# Designing a nanobody against a bacterial phosphoesterase

The target is a phosphoesterase from bacteria, possibly one domain of the full protein. Both chains are numbered sequentially as shown.

Target sequence: MVTIQKKNKYRVGILSDTHGLLRNCIYKAFAKVDLIIHAGDVGGTAVLRELEKLAPVVAVKGNTDGNWAADAIPAFEMVSVGEIMIYVLHDLMQLDLDAGSAGVDVVVSGHTHQPCIEEKNGVLFLNPGSVGPRRFDYPISAALLEINDGRLSPKILTF

Starting nanobody, the binder: QVQLVESGGGSVQAGGSLRLSCAASGNIPSDFIYGWFRQGPGKEREGVASILPANDITYYTDSVKGRFTISQDNAKNTIYLQMNSLKPEDTAMYFCAGFTGGWSNARLPEFYDYWGRGTQVTVSS

Co-folded model of the target and the binder:
Amino acid sequence: MVTIQKKNKYRVGILSDTHGLLRNCIYKAFAKVDLIIHAGDVGGTAVLRELEKLAPVVAVKGNTDGNWAADAIPAFEMVSVGEIMIYVLHDLMQLDLDAGSAGVDVVVSGHTHQPCIEEKNGVLFLNPGSVGPRRFDYPISAALLEINDGRLSPKILTF
Amino acid sequence: QVQLVESGGGSVQAGGSLRLSCAASGNIPSDFIYGWFRQGPGKEREGVASILPANDITYYTDSVKGRFTISQDNAKNTIYLQMNSLKPEDTAMYFCAGFTGGWSNARLPEFYDYWGRGTQVTVSS
């Protein structure tokens, strides 16, 4: 479990499915975030190292993150940002808990490469899409999640 | 150079509490990451908790979540591990460690460059 607290306002940069490519647009988009969440399919340590120049990184393992990621990053992670509880996993279909009953406020996932913001039963489901190599007509995207005194303001960024 | 010195280890009954301290000295980088690691008998060294004081971000392994609290006193360059509801399974040599190089590596001992000598914690049933 990862925890960041002692502020009332946070900006969380959220990206996924980089597959070894970190696009230059991310450096500007995440210039002022307090934390970066990577929802998996990172594609190697170089991506994490570049993101760490911007803010502390919390990453989970995706289905394509072979042995390099085995012990370095977990399959899922619980992140507390102030009073907000964020559950991070790569493939939402593998969610094995009732997020609302577990006290989770936000579920962050990737895998599909398609950005999505959806609220269900008081839980925010957020997929930033992919900023990795372009696949078909999928958008190149990431997300920002602003947390202001426990109030959530999610936004998809398209590039 | 950074030197790390642990203290506060000892023997306690199950359900008890201990507070470990890690005093840091030398030229401490502003982005220094501290970790508490432990090694039980016949086991590999494992991460327990980590802190990046500059960003006030912490990590806990699942087996200690809700029982252990890592905290800092920047004025004293000291990191604490408050260990509550101790179990026999928590019996180990506890090490303070530190490095720079990014939060994503904070749970893995191989990324830590500086190590204390360790302090023994023994929890009897």

The structures and binding effects described here are plausible, but all are computed and none has been measured.

## Trial 1: p.Asp56Pro + p.Gly102Lys

For the p.Asp56Pro + p.Gly102Lys variant, the predicted binding affinity declines sharply, so the starting design remains the best. Binder Asp56, in CDR2, forms a salt bridge with target Lys6; Pro56 still touches that lysine but has no charge to offer it. In CDR3, Gly102 only grazes target Glu52, whereas Lys102 rests on Glu52, Lys53 and Ala55. The whole pose shifts, and binder Asn55 loses its contact with target Pro56. The lost salt bridge probably contributes, but the two edits cannot be separated.

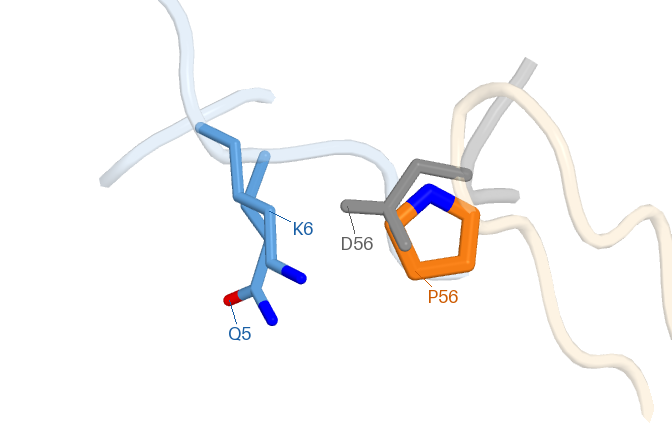
Close-up of p.Asp56Pro near target Gln5 and Lys6, with the old side chain in gray, the new one in orange and target residues in blue. Each close-up shows one of several predicted models, with close polar atoms joined by dashes; the text follows the consensus of the predictions, so the two can differ.

## Trial 2: p.Tyr59Lys + p.Ser104Asn

Variant p.Tyr59Lys + p.Ser104Asn has a predicted target affinity far lower than that of the best design so far, which stays unchanged. Tyr59, in CDR2, lies against target Val2. Ser104, in CDR3, hydrogen-bonds to target Glu52 through its backbone and makes a further hydrogen bond to the same residue. With both edits in place, the model no longer settles on a reliable arrangement, so the new contacts cannot be read. Lysine does replace an aromatic ring with a charged chain beside a hydrophobic valine, a plausible handicap, but the share of each edit is unknown.

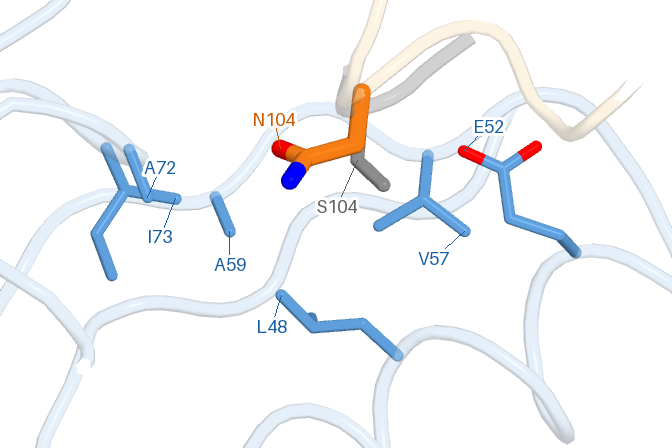
Close-up of p.Ser104Asn, with target Leu48, Glu52, Val57, Ala59, Ala72 and Ile73 drawn.

## Trial 3: p.Gly102Asp

The p.Gly102Asp variant will presumably show stronger predicted binding than the best design so far, and the edit is carried forward. Gly102, in CDR3, has only a slight contact with target Glu52. Asp102 rests against that residue more fully, although it also brings one negative charge close to another. Elsewhere, binder Leu108 loses its contact with target Asp71. Charge alone would argue against this edit, so the contacts leave the predicted gain largely unexplained.

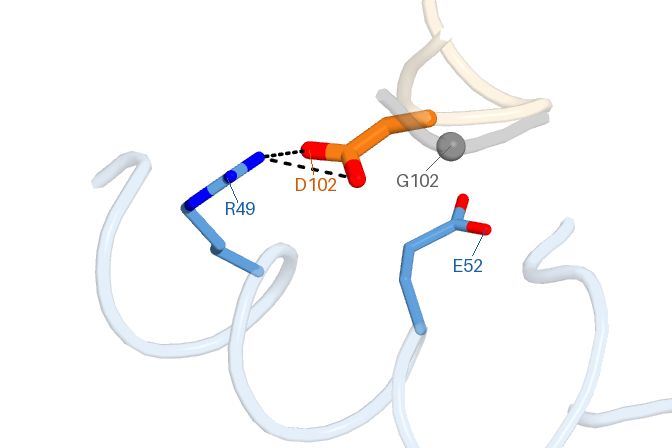
Close-up of p.Gly102Asp, with target Arg49 and Glu52 drawn.

## Trial 4: p.Asn55His + p.Ser104Tyr

With p.Asn55His + p.Ser104Tyr on the binder, computed binding is up versus the best design so far, and both edits are carried forward. His55, in CDR2, keeps the contact that Asn55 made with target Pro56. At position 104, in CDR3, the backbone hydrogen bond to target Glu52 survives, while serine's additional hydrogen bond to that residue is lost. In exchange, Tyr104 covers target Leu48, Glu52 and Ile73, and binder Leu108 regains Asp71. The larger aromatic surface of tyrosine probably suits this partly hydrophobic patch, though the trial does not show how much each edit adds.

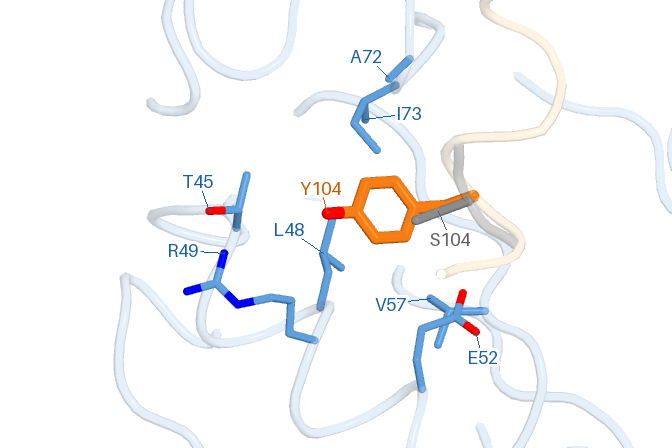
Close-up of p.Ser104Tyr, with target Thr45, Leu48, Arg49, Glu52, Val57, Ala72 and Ile73 drawn.

## Trial 5: p.His55Ile

The predicted consequence of p.His55Ile for complex formation with the target is a loss, and His55 stays in the best design so far. Both histidine and isoleucine lie against target Pro56, so the listed contacts do not distinguish them. One possible reason is that isoleucine lacks the aromatic, polar ring of histidine, which may suit this exposed loop of the target better.

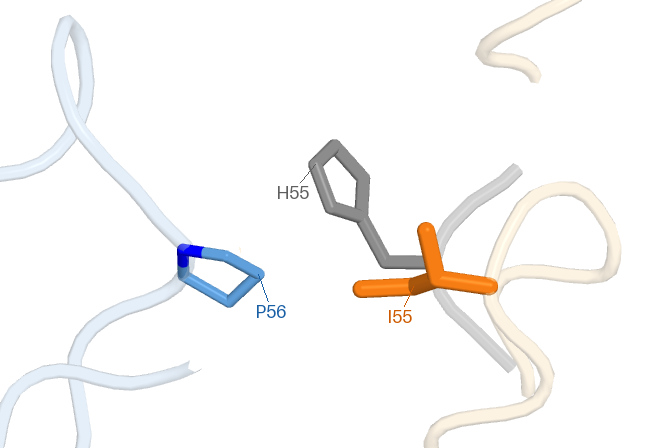
Close-up of p.His55Ile, with target Pro56 drawn.

## Trial 6: p.Asp102Lys + p.Trp103Ile

For the p.Asp102Lys + p.Trp103Ile variant, the modelled binding affinity falls a long way, and neither edit is kept. In the best design so far, Asp102 rests on target Glu52. Its neighbor Trp103 hydrogen-bonds to Glu52 through its backbone and lays its large side chain on target Pro56. The edited binder has no dependable predicted pose, so its replacement contacts are unknown. Isoleucine is smaller than tryptophan and has no aromatic ring, which may weaken the hold on Pro56, but the lysine changes at the same time.

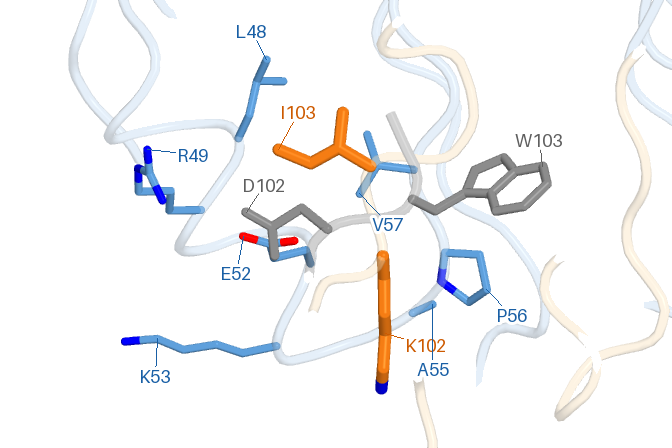
Close-up of p.Trp103Ile and p.Asp102Lys, with target Leu48, Arg49, Glu52, Lys53, Ala55, Pro56 and Val57 drawn.

## Trial 7: p.Asp102Glu + p.Asn105Asp

Variant p.Asp102Glu + p.Asn105Asp is predicted to have much lower target affinity than the best design so far, which is retained. Asp102 sits against target Glu52, and Asn105, also in CDR3, has a faint contact with target Ala72. Glutamate keeps the negative charge of aspartate on a longer side chain, while Asp105 adds a new negative charge. The model again fails to place the variant with confidence. The extra charge could be unwelcome near the target's acidic residues, but this pairing cannot show which edit matters.

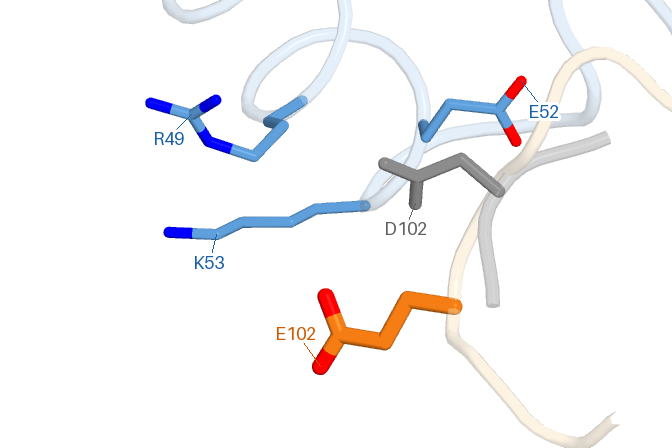
Close-up of p.Asp102Glu laid onto the earlier design's pose, with target Arg49, Glu52 and Lys53 drawn.

## Trial 8: p.Glu110Ser

The p.Glu110Ser variant will presumably show higher predicted affinity than the best design so far, and Ser110 is carried forward. Position 110 is in CDR3, yet neither glutamate nor serine makes a lasting contact with the target. The edit removes a negative charge from the binder, which might ease repulsion from acidic target residues at longer range. That is only a possibility, because the contacts themselves say nothing about the cause.

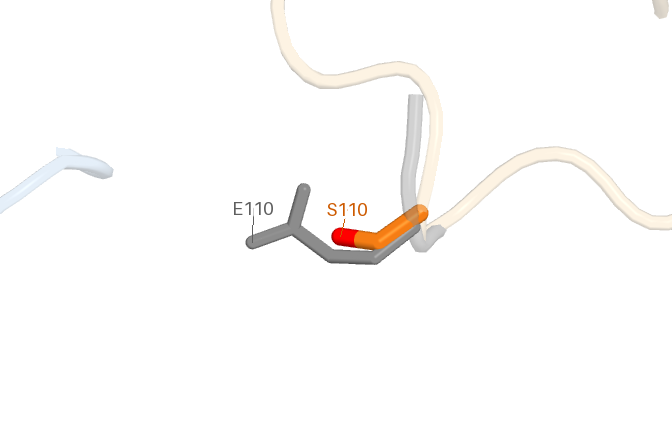
Close-up of p.Glu110Ser, where no target residue is close enough to be drawn.

## Trial 9: p.Trp103Tyr

With p.Trp103Tyr on the binder, predicted binding is far down versus the best design so far, and Trp103 stays. The listed contacts look the same before and after: the backbone hydrogen bond to target Glu52 remains, and the side chain still lies against target Pro56. The difference may be one of size, since tyrosine is aromatic but smaller than tryptophan and can cover less of the surface. Here the kind of contact survives while its predicted value does not.

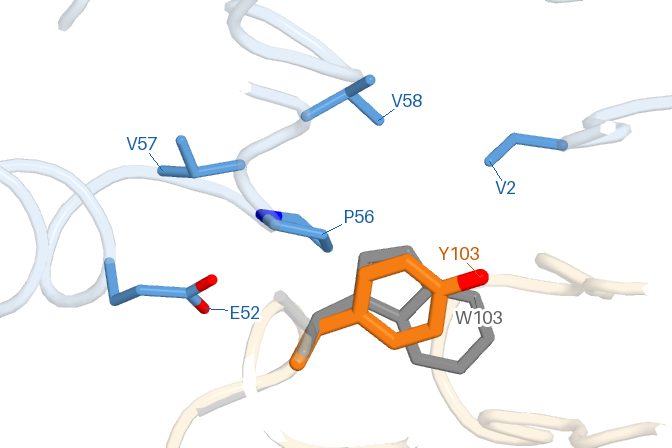
Close-up of p.Trp103Tyr, with target Val2, Glu52, Pro56, Val57 and Val58 drawn.

## Trial 10: p.Tyr104Trp + p.Arg107Ser

The expected consequence of p.Tyr104Trp + p.Arg107Ser for complex formation with the target is a large loss, so neither edit is kept. Trp104 holds the backbone hydrogen bond to target Glu52 and spreads over Thr45, Leu48, Glu52 and Ile73, a wider reach than that of Tyr104. Arg107, also in CDR3, rests on target Pro74 and forms a salt bridge with target Glu77; Ser107 has no steady contact at all. Binder Leu108 also leaves Asp71. Losing the charge pair fits the decline, but tryptophan's own effect remains hidden.

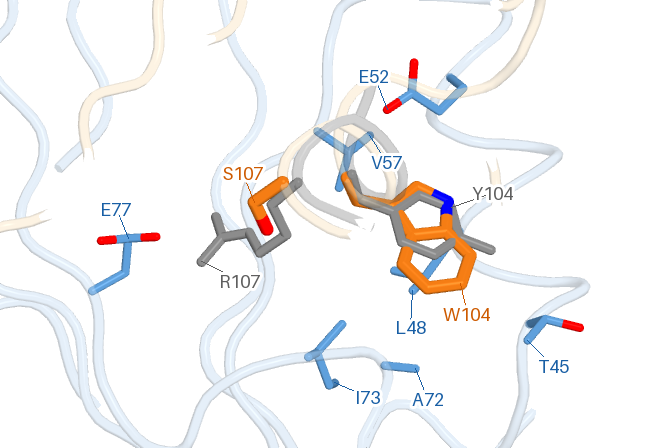
Close-up of p.Tyr104Trp and p.Arg107Ser, with target Thr45, Leu48, Glu52, Val57, Ala72, Ile73 and Glu77 drawn.

## Trial 11: p.Tyr59Asn

For the p.Tyr59Asn variant, the computed binding affinity drops steeply, and Tyr59 is retained. In the best design so far, this CDR2 tyrosine touches target Met1, Val2 and Glu77 only lightly. Asn59 makes a firmer contact with Val2, yet the prediction is much poorer. The contacts therefore do not explain the result.

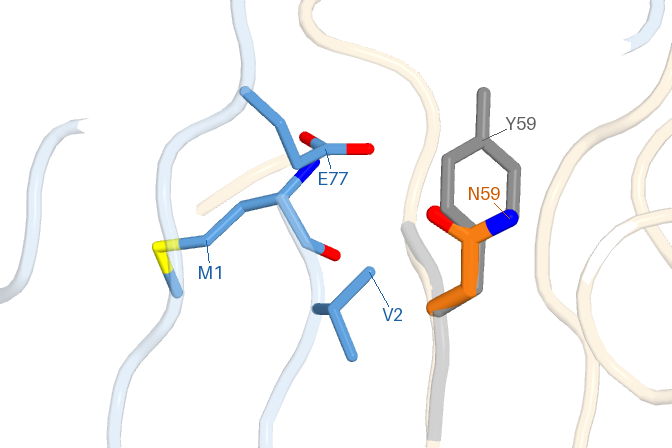
Close-up of p.Tyr59Asn, with target Met1, Val2 and Glu77 drawn.

## Trial 12: p.Thr58Tyr + p.Arg107Pro

Variant p.Thr58Tyr + p.Arg107Pro shows far lower predicted target affinity than the best design so far, which stands. Thr58, in CDR2, pairs backbone to backbone with target Thr3, and its side chain also hydrogen-bonds to the backbone of Thr3. Arg107 provides the salt bridge to target Glu77. No trustworthy pose emerges for the variant. Proline cannot supply arginine's positive charge, and tyrosine is much bulkier than threonine; either change could do harm, and the trial does not separate them.

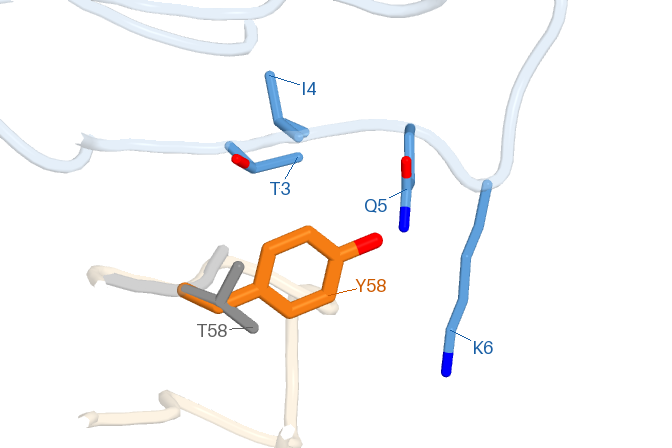
Close-up of p.Thr58Tyr laid onto the earlier design's pose, with target Thr3, Ile4, Gln5 and Lys6 drawn.

## Trial 13: p.Tyr104Arg

The p.Tyr104Arg variant will presumably show much weaker predicted binding than the best design so far, so Tyr104 stays. Arg104 keeps the backbone hydrogen bond to target Glu52 and the contact with Leu48, but its side chain no longer rests on Glu52. It also brings a positive charge close to target Arg49, and this repulsion is a likely part of the problem. Nearby, binder Arg107 loses Pro74, and Leu108 loses both Asp71 and Ala72.

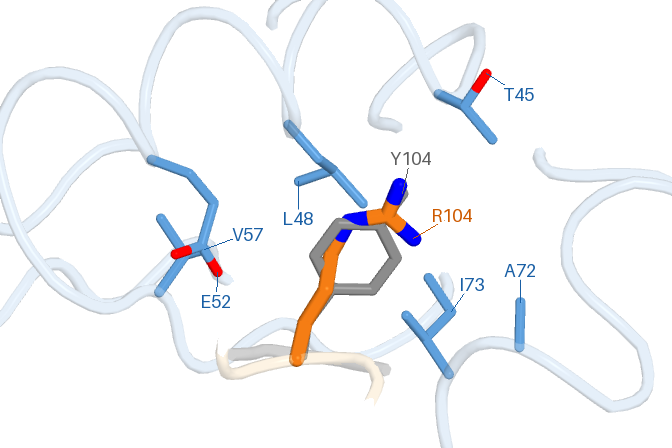
Close-up of p.Tyr104Arg, with target Thr45, Leu48, Glu52, Val57, Ala72 and Ile73 drawn.

## Trial 14: p.Thr58Leu + p.Tyr59Asp

With p.Thr58Leu + p.Tyr59Asp on the binder, predicted binding is about level with the best design so far, which is left unchanged. Leu58 keeps the backbone pairing with target Thr3 and lies against that residue, but gives up threonine's side-chain hydrogen bond. The side chain of Asp59 gains a hydrogen bond to the backbone of target Met1 and also touches Val2. Binder Asp56 adds a backbone pairing with target Gln5, while Arg107 loses Pro74. These gains and losses may roughly cancel.

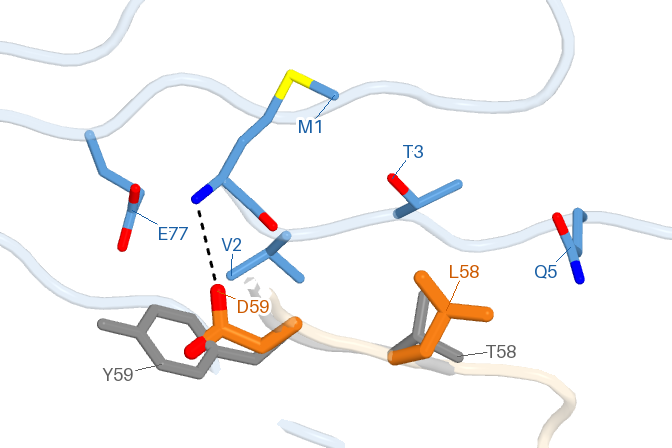
Close-up of p.Thr58Leu and p.Tyr59Asp, with target Met1, Val2, Thr3, Gln5 and Glu77 drawn.

## Trial 15: p.Asp102Tyr + p.Leu108Pro

The modelled consequence of p.Asp102Tyr + p.Leu108Pro for complex formation with the target is a large loss, and both edits are dropped. Tyr102 still rests on target Glu52, without the like charge, and gains a backbone hydrogen bond to it. Pro108 keeps Asp71 but loses Ala72, which Leu108 had also covered. Farther away, Tyr104 loses its backbone hydrogen bond to Glu52, and Thr58 loses its side-chain hydrogen bond to Thr3. These losses fit the decline, but cannot be assigned to one edit.

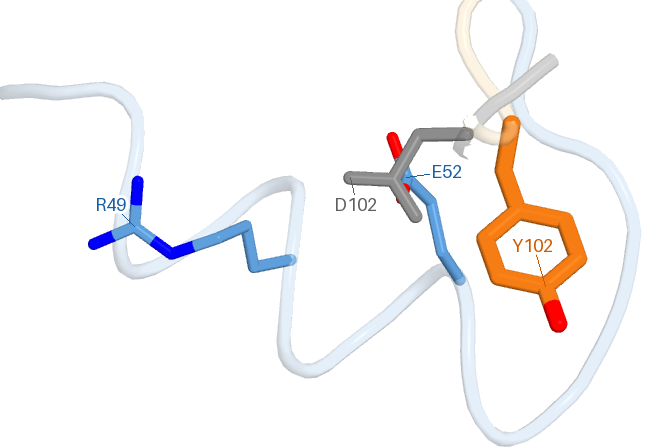
Close-up of p.Asp102Tyr, with target Arg49 and Glu52 drawn.

## Trial 16: p.Arg107Met

For the p.Arg107Met variant, the predicted binding affinity declines greatly, and Arg107 is kept. Arginine rests on target Pro74 and pairs its positive charge with the negative charge of target Glu77. Methionine is also long, but it is uncharged and cannot form that salt bridge. The variant has no reliable modelled pose. Because this edit stands alone, it ties the predicted loss to position 107 itself.

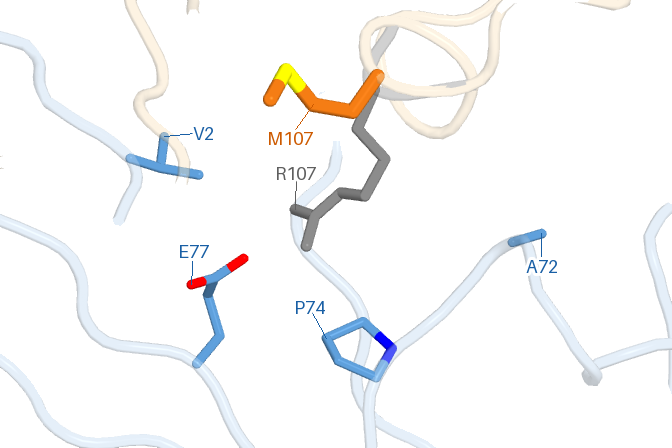
Close-up of p.Arg107Met laid onto the earlier design's pose, with target Val2, Ala72, Pro74 and Glu77 drawn.

## Trial 17: p.Asn105Gln + p.Asp113Ala

Variant p.Asn105Gln + p.Asp113Ala has higher predicted target affinity than the best design so far, and both edits are carried forward. Asn105 only grazes target Ala72, and Gln105 has no steady contact. Position 113, also in CDR3, touches nothing on the target before or after. The contacts offer no explanation, and the benefit cannot be divided between the edits.

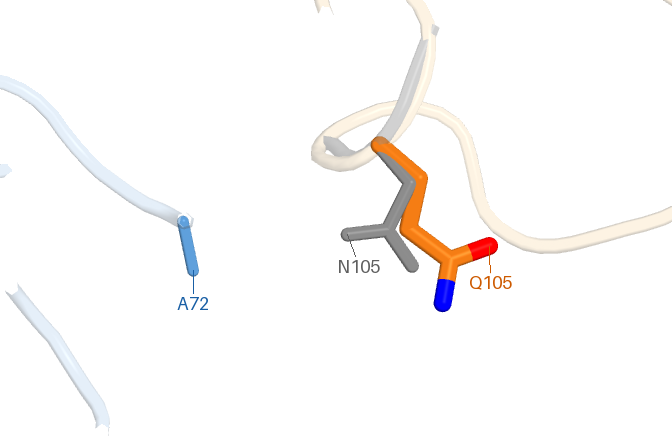
Close-up of p.Asn105Gln, with target Ala72 drawn.

## The best design overall

The design from Trial 17 is the best overall, with predicted binding far stronger than that of the start. It carries p.Asn55His, p.Gly102Asp, p.Ser104Tyr, p.Asn105Gln, p.Glu110Ser and p.Asp113Ala.

Final nanobody: QVQLVESGGGSVQAGGSLRLSCAASGNIPSDFIYGWFRQGPGKEREGVASILPAHDITYYTDSVKGRFTISQDNAKNTIYLQMNSLKPEDTAMYFCAGFTGDWYQARLPSFYAYWGRGTQVTVSS

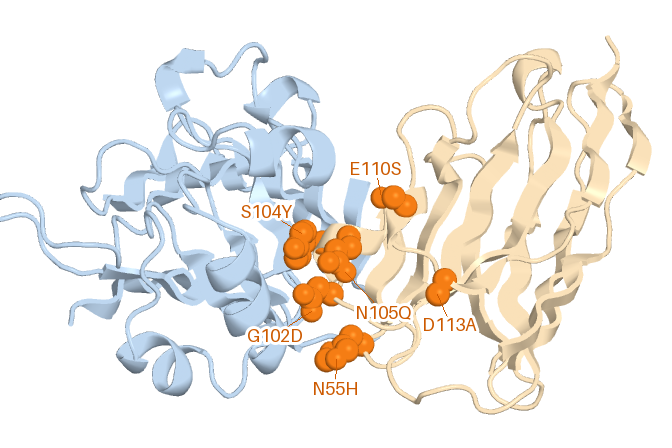
The whole final complex, with the target in pale blue, the binder in pale orange and the side chains that differ from the start as orange spheres.

## What this target wants from a binder

The predictions most clearly favor two CDR3 residues. Position 103 wants tryptophan on target Pro56; even tyrosine loses heavily. Position 107 wants arginine, whose positive charge meets target Glu77; uncharged methionine fails alone, and serine and proline fail in combinations.

Position 104 favors a neutral aromatic side chain over Leu48 and Glu52. Arginine, close to target Arg49, is best avoided, while tryptophan remains undecided because it was tried only alongside the loss of Arg107. At 102, aspartate improves on glycine despite lying near Glu52. Lysine, glutamate and tyrosine appear only in losing pairs, so they are doubtful rather than excluded.

In CDR2, histidine at 55 is favored over isoleucine against Pro56. Asp56 offers a negative charge to target Lys6 and is sensibly kept, though its replacement was never tested alone. Position 58 needs its backbone pairing with Thr3; leucine seems tolerable when paired with Asp59. Position 59 yields no simple rule: asparagine alone does badly, yet aspartate beside Leu58 holds level, so tyrosine is the cautious choice.

Finally, residues without target contacts still deserve attention. Ser110 helps by itself in the predictions, and Gln105 with Ala113 helps as a pair, for reasons the contacts do not reveal.